Substitutions in an antibody Fv against a bacterial DUF3850 domain-containing protein

Target sequence: MNHELKTWPPYYQAIIDGKKRFEIRKNDRCFSIGDVLRLREYDPAKELDPITEKYTGRYCYVRVDYVLSDFLALEEDYVAMSITLIN

Starting heavy chain (HC) and light chain (LC), each numbered sequentially: VH: EVQLVESGGGVVQPGGSLRLSCAASGFTLSDYLMHWVRQAPGKGLEWVSVIIDPDNRAYYADSVKGRFSISRDDSKNSLYLQMNSLRTEDTALYYCAKDKPFSFTGSSPTDFRFDVWGQGTTVTVSS VL: QSVLTQPPSASGTPGQRVTISCSGSSSNTDDKYVNWYQQLPGTAPKLLIYSNKKRPSGVPDRFSGSKSGTSASLAISGLQSEDEADYYCAAGDDSGLAVFGGGTKLTVL

All structures and outcomes here are computed predictions, and none comes from a binding experiment.

The first step made HC P101->F and HC S108->F in CDR-H3. HC P101 had no lasting contact, and HC S108 only grazed the target's K6 and W8 (residues without a chain label belong to the target). The variant scored above the starting design, and both substitutions were kept. HC F101 still made no lasting contact, but HC F108 lay against K6 and W8. LC D94 and LC S95 gained backbone hydrogen bonds to K6 and W8, respectively, while HC R57 left P9 and HC F102 left P10 and Y11. A ring covering tryptophan and the hydrocarbon stem of lysine plausibly helped, though neither substitution was tried alone.

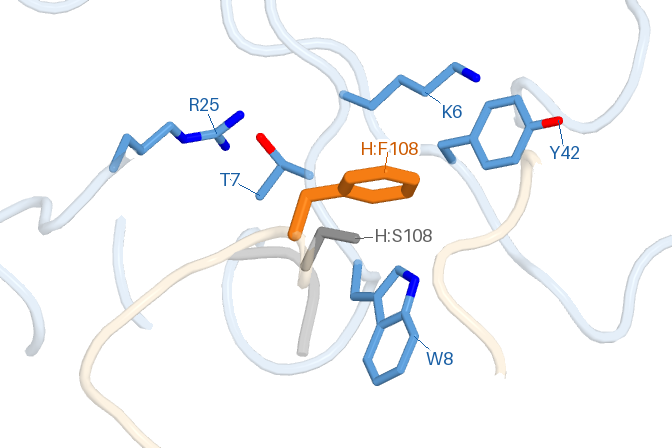
HC S108->F near K6 and W8, with the old side chain gray, the new one orange and target residues blue. Each close-up shows one of several predicted models, with close polar atoms joined by dashes; only those that persist from model to model count as bonds in the text.

The next step combined HC I52->G, HC F108->Y and LC S51->N. HC I52 had rested against W8, P10 and Y11, HC F108 against K6 and W8, and LC S51 had brushed E75. The result scored far below the best design so far and could not be placed reliably on the target. Glycine removes a whole hydrophobic side chain, which may have left a cavity, but the added hydroxyl or amide could also have contributed.

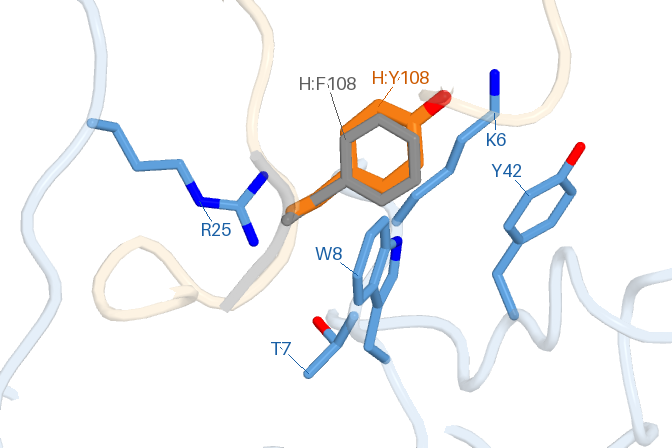
HC F108->Y beside the target's K6, W8 and Y42.

LC S95->W and LC L97->Y followed, both in CDR-L3. Both old residues had touched P44; the serine also had a backbone hydrogen bond to W8 and a hydrogen bond to the target's K54, while the leucine leaned on W8. This pair scored far below the best design so far, leaving the binding mode uncertain. Two large rings may have overfilled the space around P44.

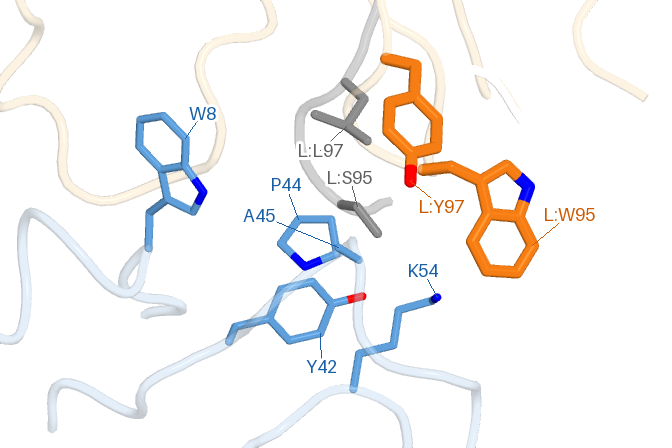
LC S95->W and LC L97->Y with the target's W8, P44 and K54.

Then came HC P54->L, HC Y59->V and LC S95->Q. HC P54 had skimmed P10, HC Y59 in CDR-H2 had covered W8, P44 and A45, and LC S95 had bridged W8, P44 and the target's K54. The variant scored far below the best design so far, with no dependable placement. Valine probably cannot span the surface that tyrosine covered, and glutamine may be too long to stand in for serine.

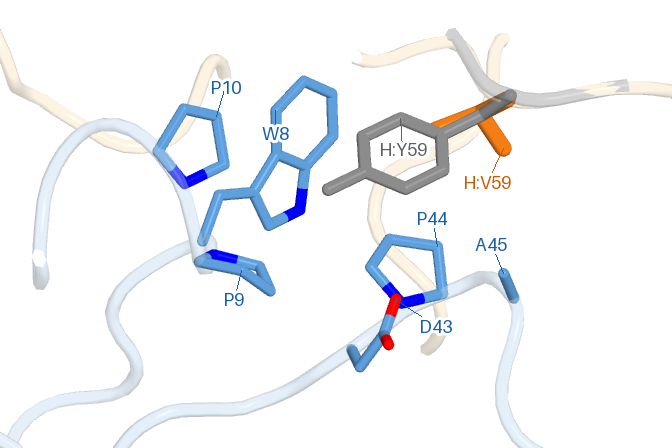
HC Y59->V, overlaid on the earlier design's pose, near W8, P44 and A45.

HC Y59->W and LC S95->F revisited two of those residues, which both contacted W8 and P44. Together they scored far below the best design so far, and the complex was again poorly defined. Tryptophan preserves aromatic character, so ring shape may matter, or the phenylalanine may have caused the loss on its own.

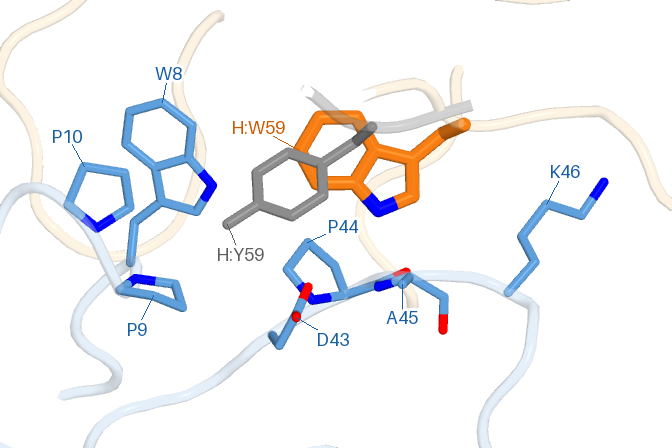
HC Y59->W beside the target's W8, P44 and A45.

The following step made HC I52->L, HC P54->W, HC P109->Q and HC R113->Q. HC I52 had touched W8, P10 and Y11, HC P54 had grazed P10, HC P109 had sat against W8, and HC R113 had formed a salt bridge with E75. The design scored below the best design so far. HC L52 kept W8 and P10, HC W54 reached Y11, HC Q109 stayed on W8, and HC Q113 merely brushed K26. HC K100 took over the bridge to E75, HC F112 met W8, and LC S51 hydrogen-bonded to K26. However, LC D94 and LC S95 lost their backbone hydrogen bonds and LC L97 left W8, so the new contacts may not have repaid the disturbance of CDR-L3.

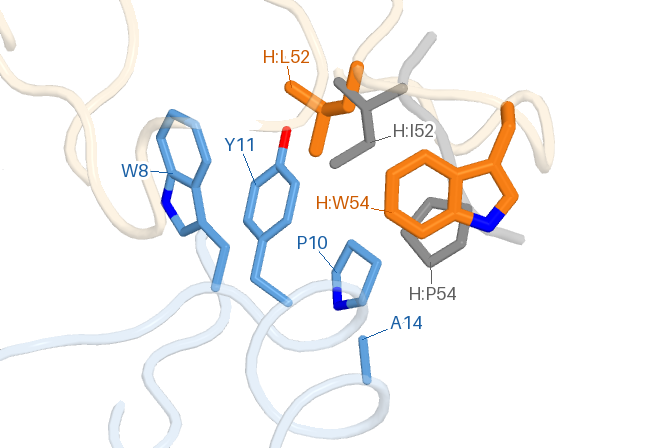
HC I52->L and HC P54->W near the target's W8, P10 and Y11.

HC Y59->R was next paired with LC Y33->F. The HC tyrosine had covered W8, P44 and A45, while the LC tyrosine, in CDR-L1, had lain against K26 and Y78 and hydrogen-bonded to the backbone of E76. The pair scored far below the best design so far and gave no trustworthy complex. A flexible, charged arginine seems a poor substitute for a ring on a nonpolar patch, although the lost LC hydroxyl was also a suspect.

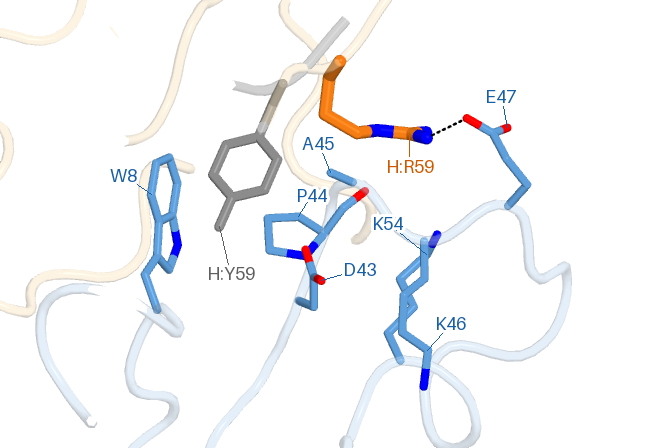
HC Y59->R among the target's W8, D43, P44 and A45.

Another step made HC S103->T and HC S107->K in CDR-H3. HC S103 had a backbone hydrogen bond to Y11. HC S107 had nestled against T7 and Y11, paired its backbone with that of W8, and hydrogen-bonded to E23. The variant scored far below the best design so far, its position unresolved. Although lysine could in principle pair with E23, it may be too long for a site that brings the two backbones together.

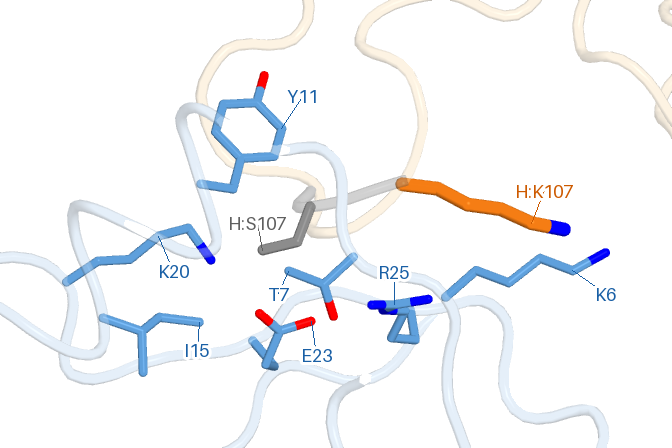
HC S107->K near the target's T7, Y11, K20 and E23.

HC P54->R, HC Y59->R, HC S107->K and LC Y33->S were then made together. They replaced, in order, a light touch on P10, the ring over W8, P44 and A45, the serine bonded to W8 and E23, and the ring against K26 and Y78. This combination scored far below the best design so far, without a credible placement. Removing two contacting rings while adding three positive charges offered too many possible causes to separate.

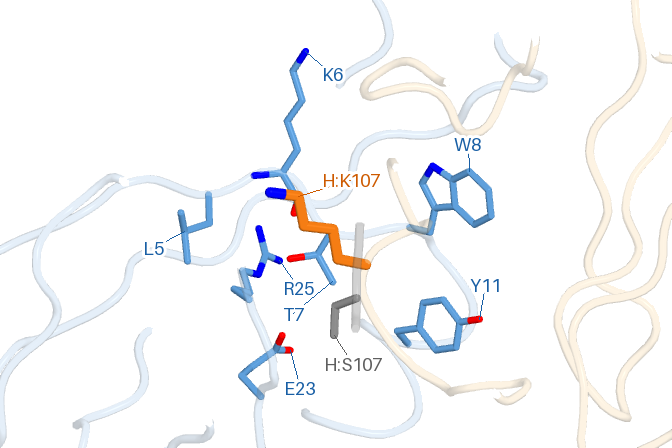
HC S107->K, laid onto the earlier design's pose, with T7, W8 and E23.

The next set was HC Y59->N, LC Y33->R and LC K54->Q. The HC tyrosine had covered W8, P44 and A45, the LC tyrosine had met K26, E76 and Y78, and LC K54 in CDR-L2 had formed a salt bridge with E76. It scored far below the best design so far, and no arrangement was predicted with confidence. Losing both rings probably hurt, and neutral glutamine cannot form a salt bridge.

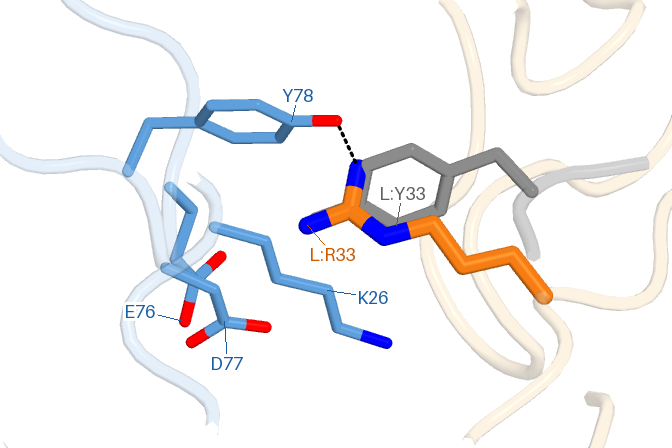
LC Y33->R beside the target's K26, E76 and Y78.

HC T110->Y, HC R113->S and LC G96->L came next. HC T110 had hydrogen-bonded to Y78, HC R113 had paired with E75, and LC G96 had grazed W8. The design scored far below the best design so far. Neither new HC residue held a lasting contact. LC L96 reached W8 and P44 and HC F101 met E75, but LC D94 and LC S95 lost their backbone hydrogen bonds, and LC S95 left P44. As with the earlier HC R113->Q variant, loss of that arginine's salt bridge coincided with a disturbed CDR-L3, and either could have been costly.

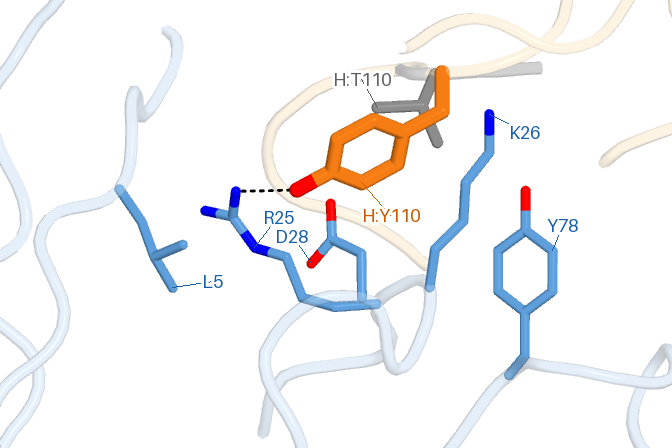
HC T110->Y near the target's R25, K26 and Y78.

The step after that made HC I52->V, HC R57->Y, HC T110->I and LC Y33->F. HC I52 had touched W8, P10 and Y11, HC R57 had touched P10, HC T110 had bonded to Y78, and LC Y33 had met K26, Y78 and the E76 backbone. This variant scored above the best design so far, and all four were carried forward. HC V52 retained the isoleucine's contacts, HC Y57 covered P9 and P10, HC I110 lay along K26, and LC F33 contacted K26, D77 and Y78. Aromatic rings stack well on prolines and lysine's stem welcomes nonpolar neighbors, so better packing may have outweighed the lost hydrogen bonds. Since LC F33 was tolerated here, HC Y59->R became the likelier cause of their earlier joint loss.

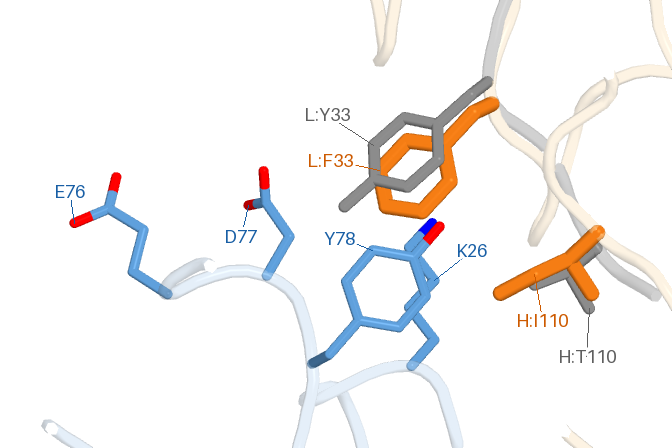
LC Y33->F and HC T110->I around the target's K26, D77 and Y78.

On this new background came HC S103->D, LC S51->I, LC S95->Y and LC L97->W. HC S103 had a backbone hydrogen bond to Y11, LC S51 had skimmed E75 and D77, and the two CDR-L3 residues had engaged W8 and P44, with LC S95 also bonded to the target's K54. The result scored far below the best design so far and had no reliable binding mode. Every enlargement of LC S95 had now accompanied a large drop, suggesting limited room, though none was tested alone.

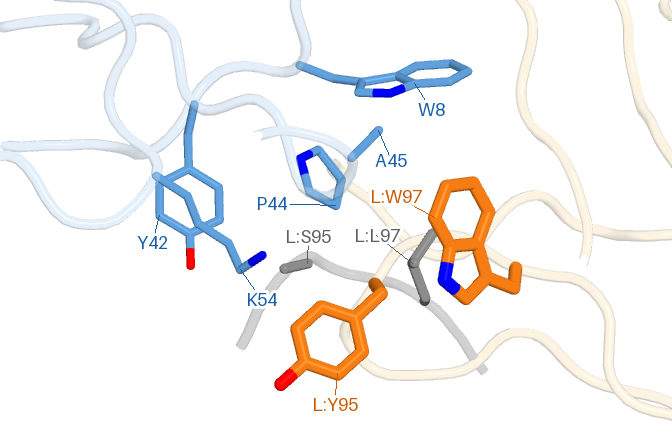
LC S95->Y and LC L97->W beside the target's W8, P44 and K54.

HC T105->L, HC G106->L and LC K54->R followed. HC T105 by then had no lasting contact, HC G106 only brushed Y11 and I24, and LC K54 had a salt bridge with D77. The variant scored above the best design so far and replaced it. Both leucines settled against I24, with HC L106 also reaching Y78, and LC R54 formed salt bridges with E76 and D77. LC D31 gained a backbone hydrogen bond to K26, while HC S107 lost its packing against T7. The leucines probably buried underused hydrophobic surface, and arginine's broad charged group suits adjacent carboxylates, but their shares are unknown.

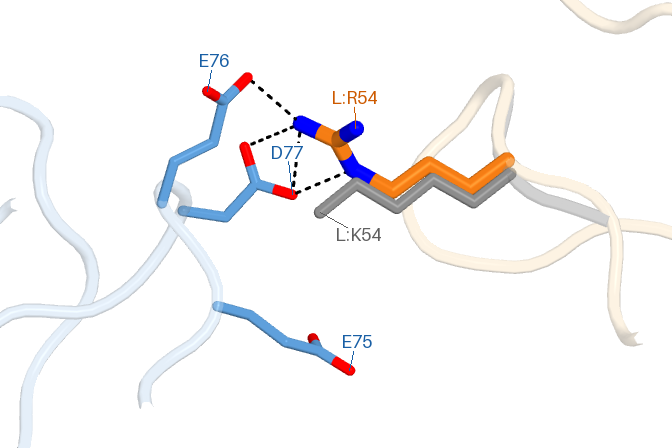
LC K54->R facing the target's E75, E76 and D77.

The next step tried HC F101->L and HC I110->L. HC F101 had by now come to rest on Y78, and HC I110 on K26 and Y78. Together these conservative substitutions scored far below the best design so far. HC L101 had no lasting contact and HC L110 only grazed its former partners. HC F108 gained Y42, but hydrogen bonds from HC S103 to Y11, HC D111 to Y78 and LC D31 to K26 disappeared. The fit around Y78 apparently depended on shape as well as hydrophobicity.

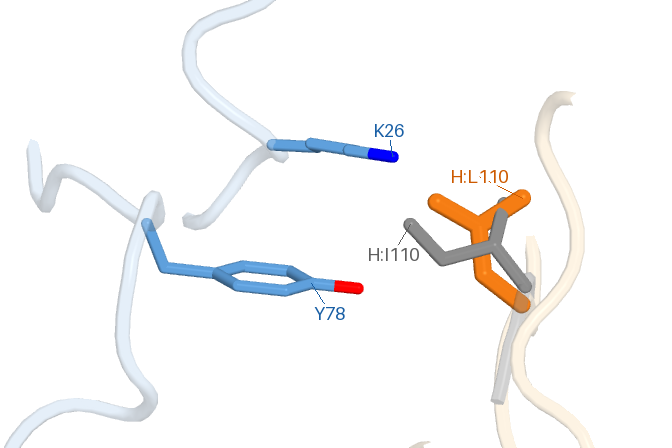
HC I110->L next to the target's K26 and Y78.

HC D111->E was then combined with LC G92->L. HC D111 had hydrogen-bonded to Y78, and LC G92 had no lasting target contact. The pair scored above the best design so far, and both were kept. HC E111 preserved the hydrogen bond, and LC L92 remained out of steady contact. HC I110 gained R25, while HC S107 lost its packing against Y11. These small shifts do not clearly explain the gain.

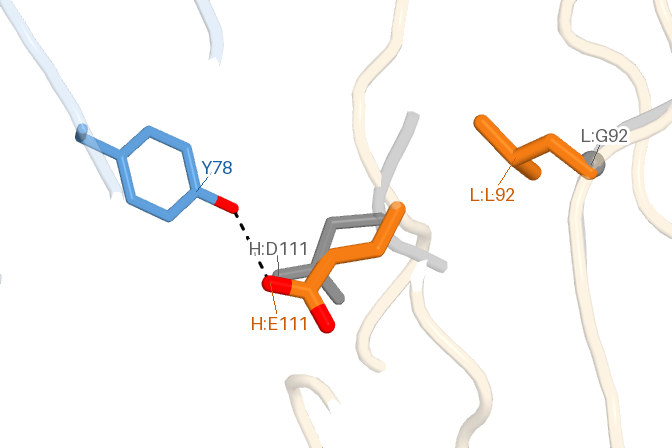
HC D111->E and LC G92->L with the target's Y78.

That variant was the best overall, scoring far above the starting design with a confidently predicted interface. Its sequence was: VH: EVQLVESGGGVVQPGGSLRLSCAASGFTLSDYLMHWVRQAPGKGLEWVSVIVDPDNYAYYADSVKGRFSISRDDSKNSLYLQMNSLRTEDTALYYCAKDKFFSFLLSFPIEFRFDVWGQGTTVTVSS VL: QSVLTQPPSASGTPGQRVTISCSGSSSNTDDKFVNWYQQLPGTAPKLLIYSNKRRPSGVPDRFSGSKSGTSASLAISGLQSEDEADYYCAALDDSGLAVFGGGTKLTVL

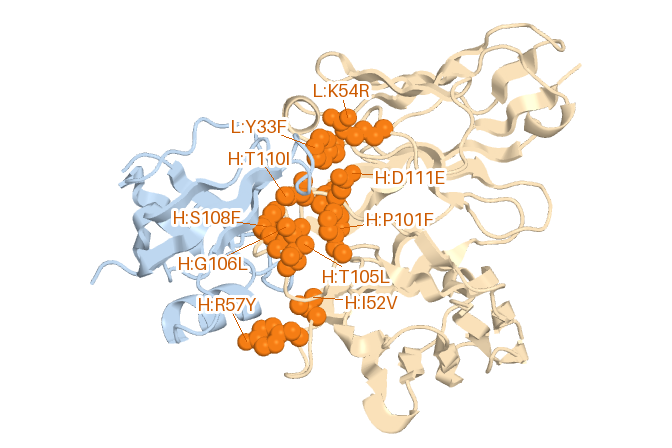
The final complex, with the target pale blue, the binder pale orange and side chains that differ from the start as orange spheres.

Because substitutions always came in groups, the lessons for single positions are inferences. The predictions favor nonpolar cover around W8 and the nearby prolines: a branched residue at HC 52, tyrosines at HC 57 and HC 59, phenylalanine at HC 108, proline at HC 109 and leucine at LC 97. They favor small serines at HC 107 and LC 95, where backbone hydrogen bonds reach W8. Around I24, K26 and Y78 they favor leucines at HC 105 and HC 106, isoleucine at HC 110, phenylalanines at HC 101 and LC 33, and glutamate at HC 111 to bond with Y78. The acidic stretch from E75 to D77 is best met, in these models, by arginines at HC 113 and LC 54. The predictions disfavor replacing HC Y59, enlarging LC S95 or HC S107, removing the side chain at HC 52, neutralizing the charges facing the acidic stretch, and treating hydrophobic residues near Y78 as interchangeable.